Side-chain changes in a minibinder directed at an HTH HARE-type domain-containing protein

The target was an HTH HARE-type domain-containing protein from Anaerolineae.

Target sequence: MKILEPDYNSPPITDQALKILDVLQDKPGEWMKRKEIALALGKRRLTPYDIELLQRLCDEKLAEIGKRPNPTPIGFEYAYRAMSED

Starting binder sequence: QSLKEQSKELFLEVADILIKAGMLELANEYLMLAAFANSPNFVQFASQFFEVQDDVVKETKGKVTKKQRKKLMRIYYELAPIIIELMKLANQ

This is the structural model for those sequences.
Amino acid sequence: MKILEPDYNSPPITDQALKILDVLQDKPGEWMKRKEIALALGKRRLTPYDIELLQRLCDEKLAEIGKRPNPTPIGFEYAYRAMSED
Amino acid sequence: QSLKEQSKELFLEVADILIKAGMLELANEYLMLAAFANSPNFVQFASQFFEVQDDVVKETKGKVTKKQRKKLMRIYYELAPIIIELMKLANQ
């Protein structure tokens, strides 16, 4: 049995989160679907980690999440945009 | 057993089939869904299951046994209503 001490050498969350924010800010005022964000990052799909970072940006009020109707069984898909600067 | 835990177990079953079929990128996507099953943001990325499943259907065509394909379809029919229910609960 091993007890892990909380001491992380994780990469700064801000680097990847800033890349995602830059993608959103390149289209100010526009809602981007997850697939569009992934394509801008050079990915086939966002990872669950990327989604966690998007939510963190929303929690920090740097971005916002929305729902867009679509013809899927769920009836909607998530979209994100950068918060406007006043 | 919670809906999130049921989803996790089913994601792992799909990943196992895909690993055995040599489809490692798609298997990894299901492993990632399973690994984040307890995230408070799980509902936001669980809906990607439908996109990944579409790719599974396309990429397994002619590449898996009839038994493997039947098992993948059974698991899809179990997962889809669970994911839909989770999404509906998140919107209440």

All structures, and all judgments of whether a change strengthened, weakened or preserved binding, were computed rather than measured.

1. The first candidate carried Phe36→Tyr + Phe45→Tyr + Gln48→His + Ala90→Val. Binder Phe36 had touched target Pro48, Tyr49 and Glu52, and Phe45 target Pro48 and Ile51. Gln48 had met target Arg34 and the Leu46 backbone, while Ala90 had no steady partner. With these changes applied, predicted binding was enhanced, and the candidate became the template, the best design so far and the basis for further changes. Tyr36 hydrogen-bonded to target Glu52, Tyr45 lay against target Ile51 and Glu52, and the Val90 backbone bonded to target Lys67. His48 hydrogen-bonded to target Arg45 and covered its neighbours Thr47, Pro48 and Ile51. Polar rings may suit this partly charged surface, although no change was isolated.

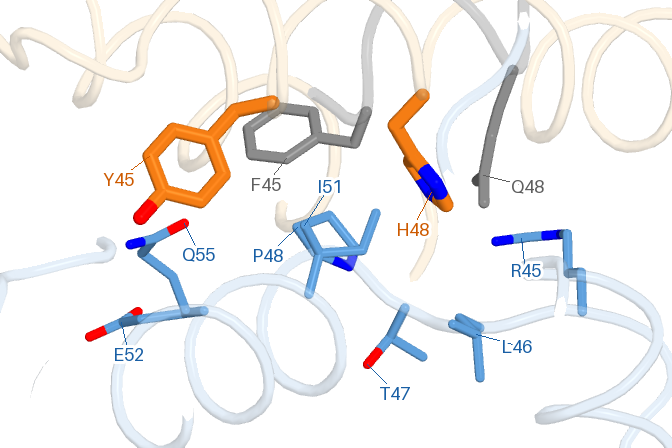
Gln48→His and Phe45→Tyr near target Arg45, Pro48, Ile51 and Glu52, with old side chains gray, new ones orange and target residues blue. In every panel, a dashed line is a polar contact in that particular model; a bond that most other predictions lack is treated as absent in the text.

2. In Gln44→Asn + Met87→Asp, the glutamine had reached target Arg34, Ile51, Gln55, Ile65, Tyr78 and Tyr80, and the methionine target Ile74 and Phe76. Next to the template, this candidate was predicted to bind better, and it was carried forward. Asn44 touched less surface but added a hydrogen bond to target Arg34. Asp87 formed a salt bridge with target Lys67 while staying against Phe76. These polar pairings probably outweighed the lost nonpolar contact.

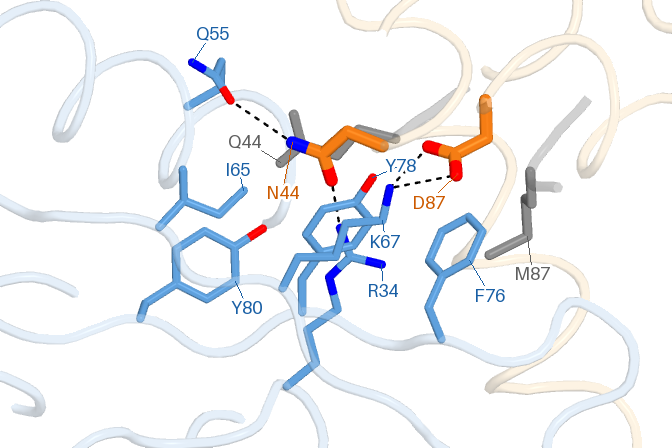
Gln44→Asn and Met87→Asp with target Arg34, Gln55, Lys67 and Phe76.

3. Tyr36→Glu replaced a ring that rested on target Pro48 and hydrogen-bonded to Glu52. Predicted affinity went down, and the template was kept. Glu36 found no lasting partner, and binder Leu33 lost target Pro48. Removing the ring and placing an acid near target Glu52 were both plausible costs.

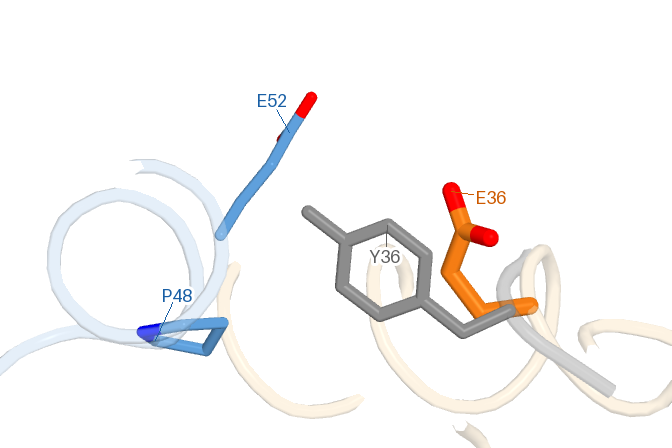
Tyr36→Glu beside target Pro48 and Glu52.

4. Met32→Asp + Tyr45→Asp altered a methionine lying on target Pro48 and Tyr49 and a tyrosine lying on target Ile51 and Glu52. Modelled binding was far worse than that of the template, which was retained. Asp32 made no steady contact, Asp45 shifted to target Pro48, and binder Tyr36 lost its hydrogen bond. Short, strongly hydrated carboxylates probably made poor cover for the nonpolar face of this target helix.

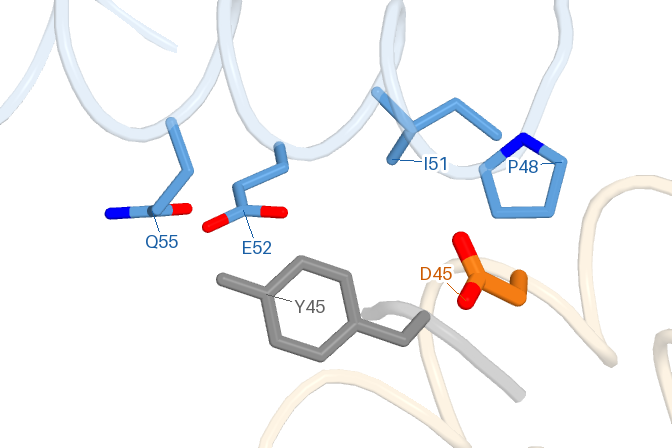
Tyr45→Asp with target Pro48, Ile51 and Glu52.

5. The next candidate combined Tyr36→Asn + Tyr45→Ile + His48→Trp + Glu59→Trp. The tyrosines and histidine had together covered target Leu46, Pro48, Ile51 and Glu52, and Glu59 had paired with target Arg45. With these changes, binding was expected to be reduced, and none was kept. Ile45 and Trp48 still met the target helix, but Asn36 only grazed target Glu52, and Trp59 only brushed target Arg44 and Arg45. The missing hydrogen bond and salt bridge may explain the decline.

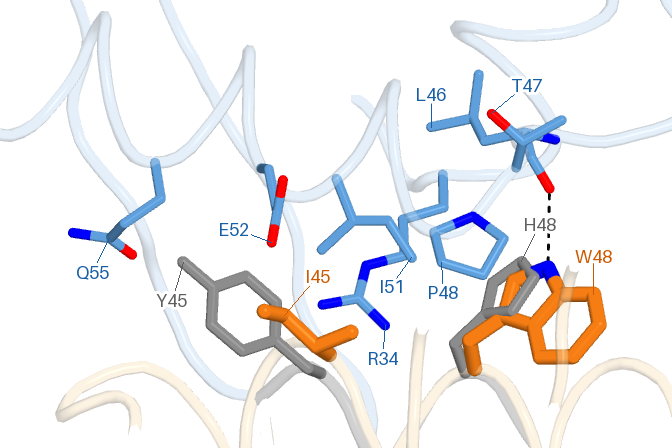
His48→Trp and Tyr45→Ile among target Leu46, Pro48, Ile51 and Glu52.

6. Ile84→Val shortened a side chain in the binder's fourth helix that touched target Ile74. The candidate was predicted to bind about as well as the template, which stayed in place. Valine still reached target Ile74, suggesting that the extra methyl group mattered little.

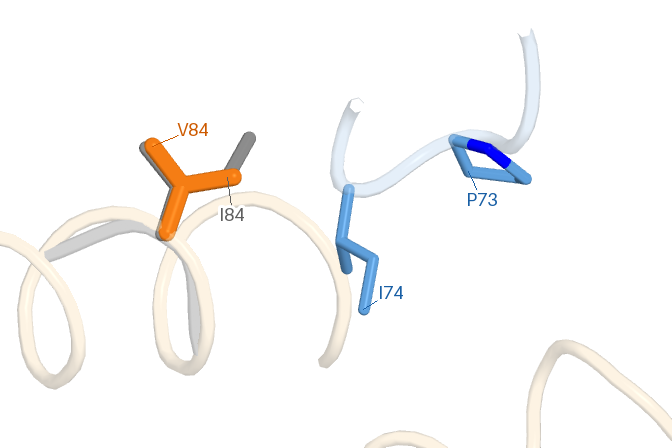
Ile84→Val next to target Pro73 and Ile74.

7. In Tyr36→Ala + Asn41→Ser + Gln53→Arg + Lys58→Arg, the tyrosine had engaged target Pro48 and Glu52, and the loop asparagine target Gln55. Gln53 had skimmed target Pro73, and Lys58 had no steady partner. Computed affinity fell, and the candidate was set aside. Ser41 kept target Gln55 and Arg53 settled against target Pro73, but neither Ala36 nor Arg58 held a contact. As in candidate 3, loss of the tyrosine was the likeliest cause.

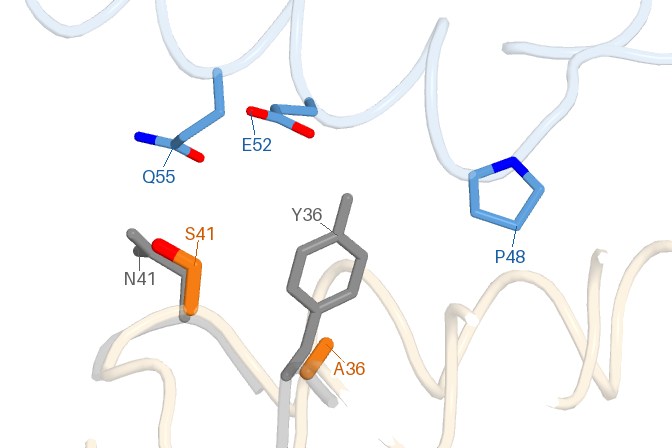
Tyr36→Ala and Asn41→Ser with target Pro48, Glu52 and Gln55.

8. Leu26→Lys + Asp87→Glu changed a leucine that scarcely reached target Arg45 and an aspartate engaged with target Lys67 and Phe76. Predicted binding was far below that of the template, and both changes were dropped. Glu87 preserved the aspartate's contacts, whereas Lys26 brought a positive charge against target Arg45. Repulsion was the more evident explanation, though a cost from the longer acid could not be excluded.

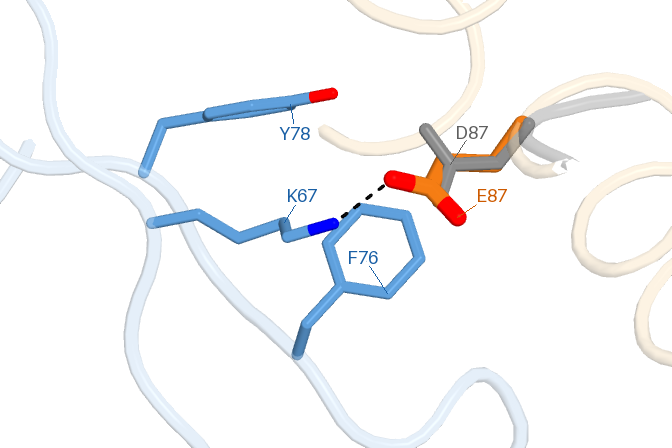
Asp87→Glu near target Lys67 and Phe76, with the old binder laid onto the new pose.

9. Glu51→Asp shortened an acid in the binder's third helix that formed a salt bridge with target Arg34. With this change, modelled binding was enhanced, giving a new template. Asp51 kept the bridge but lay near the like-charged target Glu77, and binder His48 lost target Leu46. The contacts did not explain the gain, although a less flexible side chain may cost less to hold in place.

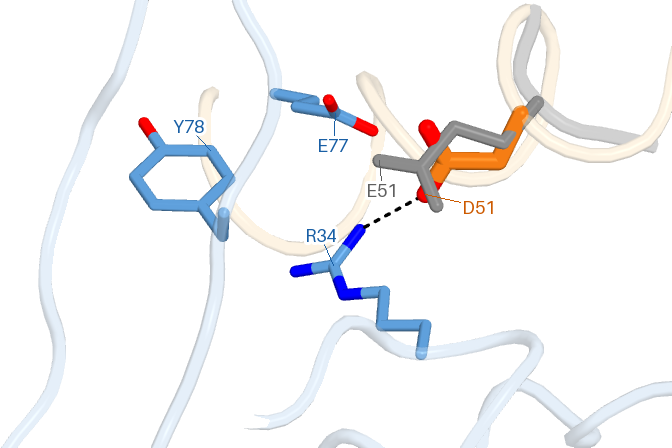
Glu51→Asp with target Arg34, Glu77 and Tyr78.

10. Glu29→Met + Asp51→Ala + Asp55→Ala + Glu59→Pro replaced acids that had paired with target Arg34, Arg44 and Arg45. Next to the template, the candidate was predicted to bind far worse and was discarded. It could not be placed reliably on the target, so its contacts were unknown. Lost charge complementarity was the probable cause, and proline may also have disturbed the binder's third helix.

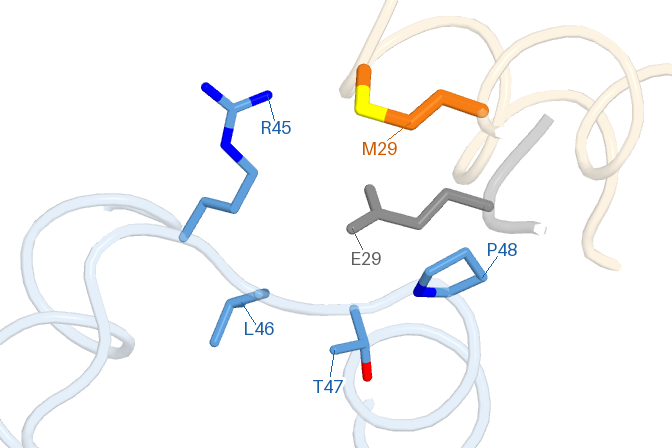
Glu29→Met near target Arg45 and Pro48.

11. In Tyr45→Trp + Ile83→Leu, the tyrosine had rested against target Ile51 and Glu52, and the isoleucine against target Ile74. Predicted affinity dropped sharply, leaving the template unchanged. Both new residues kept those partners, so their own contacts did not account for the drop. Binder Tyr36, Val43 and His48 each lost some contact, perhaps because the bulkier indole disturbed the fit.

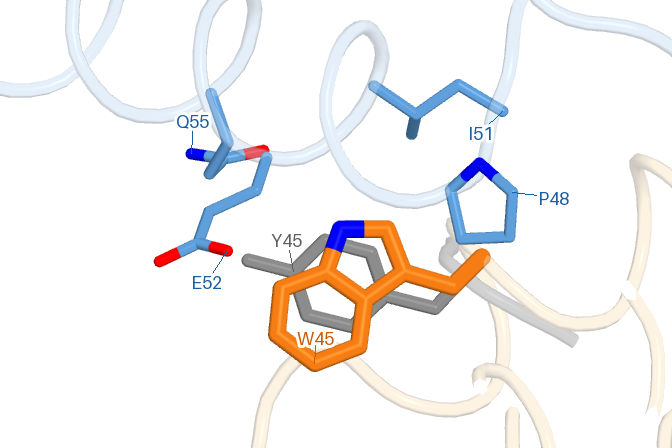
Tyr45→Trp beside target Ile51 and Glu52.

12. Glu29→His + Met32→Ile + Asp51→Gly + Asp55→Glu involved the methionine on target Pro48 and Tyr49 and acids paired with target Arg34, Arg44 and Arg45. Computed binding was much poorer than that of the template, which stood. His29 touched target Arg45 without a salt bridge, Ile32 lost target Tyr49, and Gly51 had no partner. Glu55 bridged to target Lys35 and Arg45, which apparently could not offset those losses.

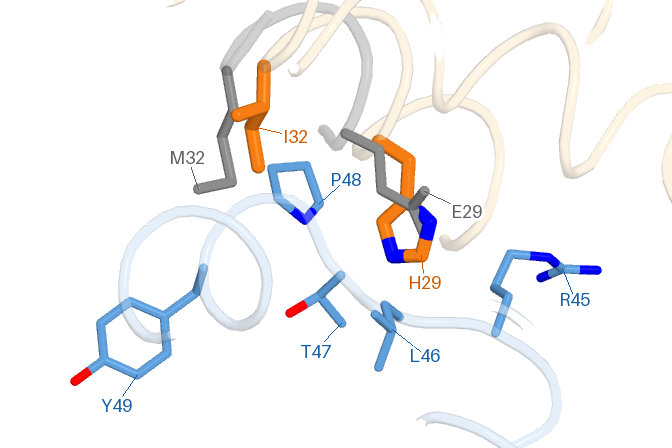
Glu29→His and Met32→Ile with target Arg45, Pro48 and Tyr49.

13. Val14→Ile enlarged a residue in the binder's first helix that had no steady target contact. With it applied, predicted binding was essentially maintained, and the change was not adopted. Ile14 likewise stayed clear of the target, which probably explained the neutral result despite some contact shifts elsewhere.

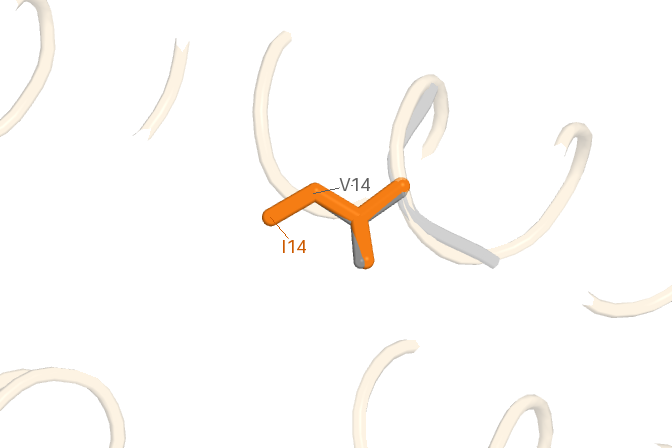
Val14→Ile, with no target residue near enough to be drawn.

14. Phe50→Ser + Val56→Ile replaced a ring lying on target Pro73 and Ile74 and a valine without a steady partner. This candidate was modelled to bind better than the template and succeeded it. Ser50 still touched target Ile74, while Ile56 stayed off the interface. Binder Leu26, Phe49 and Tyr76 gained contact with target Arg45, Ile74 and Pro73, respectively, and binder Asp51 was no longer close to target Glu77. Removing the ring may have let the target loop settle differently, but neither change was tested alone.

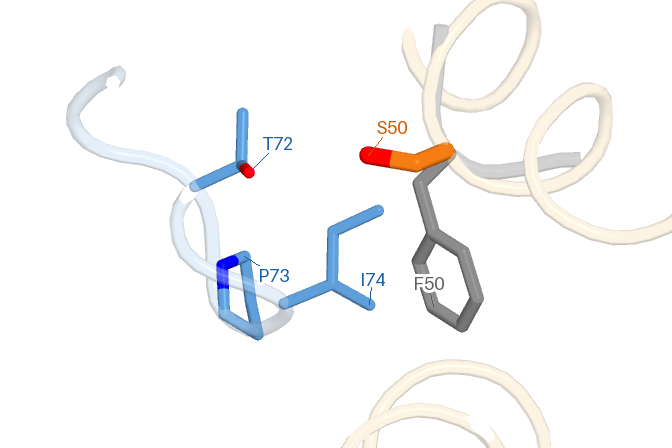
Phe50→Ser beside target Thr72, Pro73 and Ile74.

15. In Asn44→Ile + Asp55→Tyr + Ala80→Tyr + Asp87→Trp, the asparagine had hydrogen-bonded to target Arg34 and Gln55. The aspartates had paired with target Arg45 and Lys67, and the alanine had sat against target Pro73 and Ile74. Predicted affinity fell steeply, and the template was kept. No dependable arrangement of the complex emerged. The larger, uncharged residues probably removed polar pairings and may have crowded the target loop.

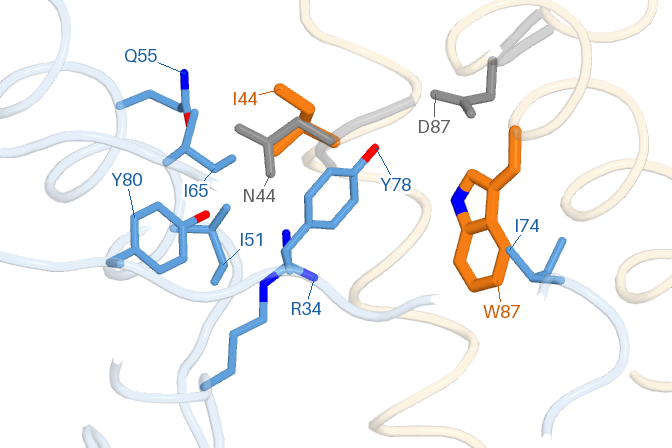
Asn44→Ile and Asp87→Trp with target Arg34, Gln55, Ile74 and Tyr78.

16. Glu59→Lys + Asp87→Arg reversed the charges of a glutamate bridging target Arg44 and Arg45 and an aspartate bridging target Lys67. Expected binding was far worse than that of the template, and neither change was retained. The binder's position was uncertain, but turning attraction into repulsion at these basic sites offered a likely reason.

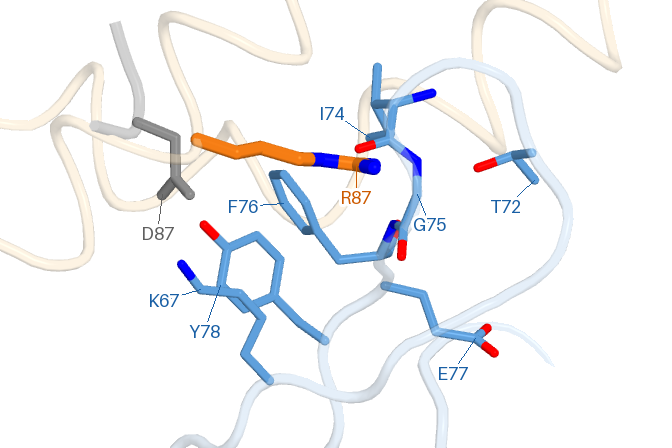
Asp87→Arg near target Lys67 and Phe76, with the candidate laid onto the earlier design's pose.

17. In Glu29→Lys + Ser47→Asp, the glutamate had paired with target Arg45 and touched Pro48, while the serine had hydrogen-bonded to target Arg34 and touched Tyr78. With both applied, predicted binding was greatly reduced, and the template remained. The modelled complex was too uncertain to assign contacts. Lys29 may have repelled target Arg45, and Asp47 may have fitted poorly despite the nearby arginine.

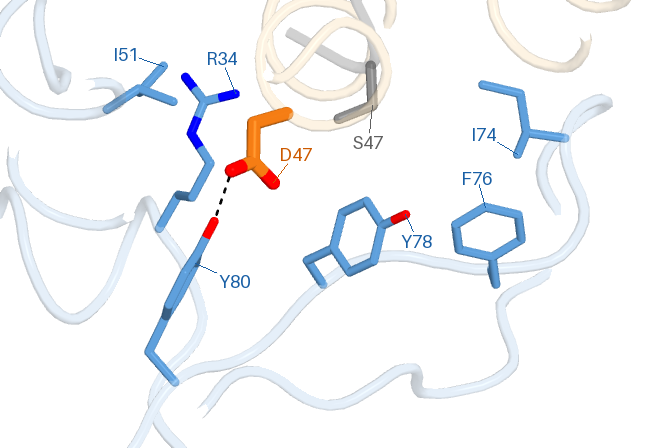
Ser47→Asp with target Arg34, Phe76 and Tyr78.

The best design overall was candidate 14, which had a confidently modelled interface and was predicted to bind far better than the starting binder. It carried Phe36→Tyr + Gln44→Asn + Phe45→Tyr + Gln48→His + Phe50→Ser + Glu51→Asp + Val56→Ile + Met87→Asp + Ala90→Val.

Final binder sequence: QSLKEQSKELFLEVADILIKAGMLELANEYLMLAAYANSPNFVNYASHFSDVQDDIVKETKGKVTKKQRKKLMRIYYELAPIIIELDKLVNQ

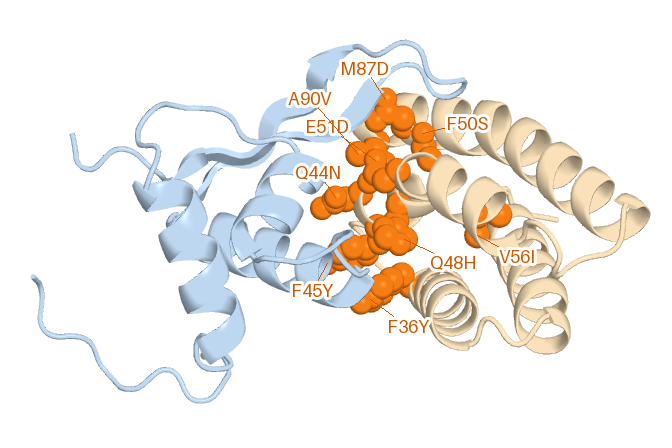
The final complex, with the target pale blue, the binder pale orange and side chains that differ from the start as orange spheres.

The predictions favored a binder that met the target's basic residues with acids: Glu29, Asp55 and Glu59 facing the target's Arg44–Arg45 loop, Asp51 facing target Arg34, and Asp87 facing target Lys67. At binder position 51, aspartate was preferred to glutamate. Over the target helix from Pro48 to Glu52, they favored the nonpolar Met32 and the polar rings of Tyr36, Tyr45 and His48, with the most direct evidence for Tyr36. The small polar residues Asn44 and Ser47 supplied hydrogen bonds to target Arg34. Target Pro73 and Ile74 were met by binder Ser50 and a largely nonpolar group including Phe49, Tyr76, Ala80, Ile83 and Ile84, the last of which tolerated valine.

The predictions disfavored positive charge at binder positions 26, 29, 59 and 87, removal of the bridging acids, acids at 32, 36 or 45, smaller residues at 36, and tryptophan at 45. Most of these preferences came from combined changes, so they support the overall pattern more firmly than any single position.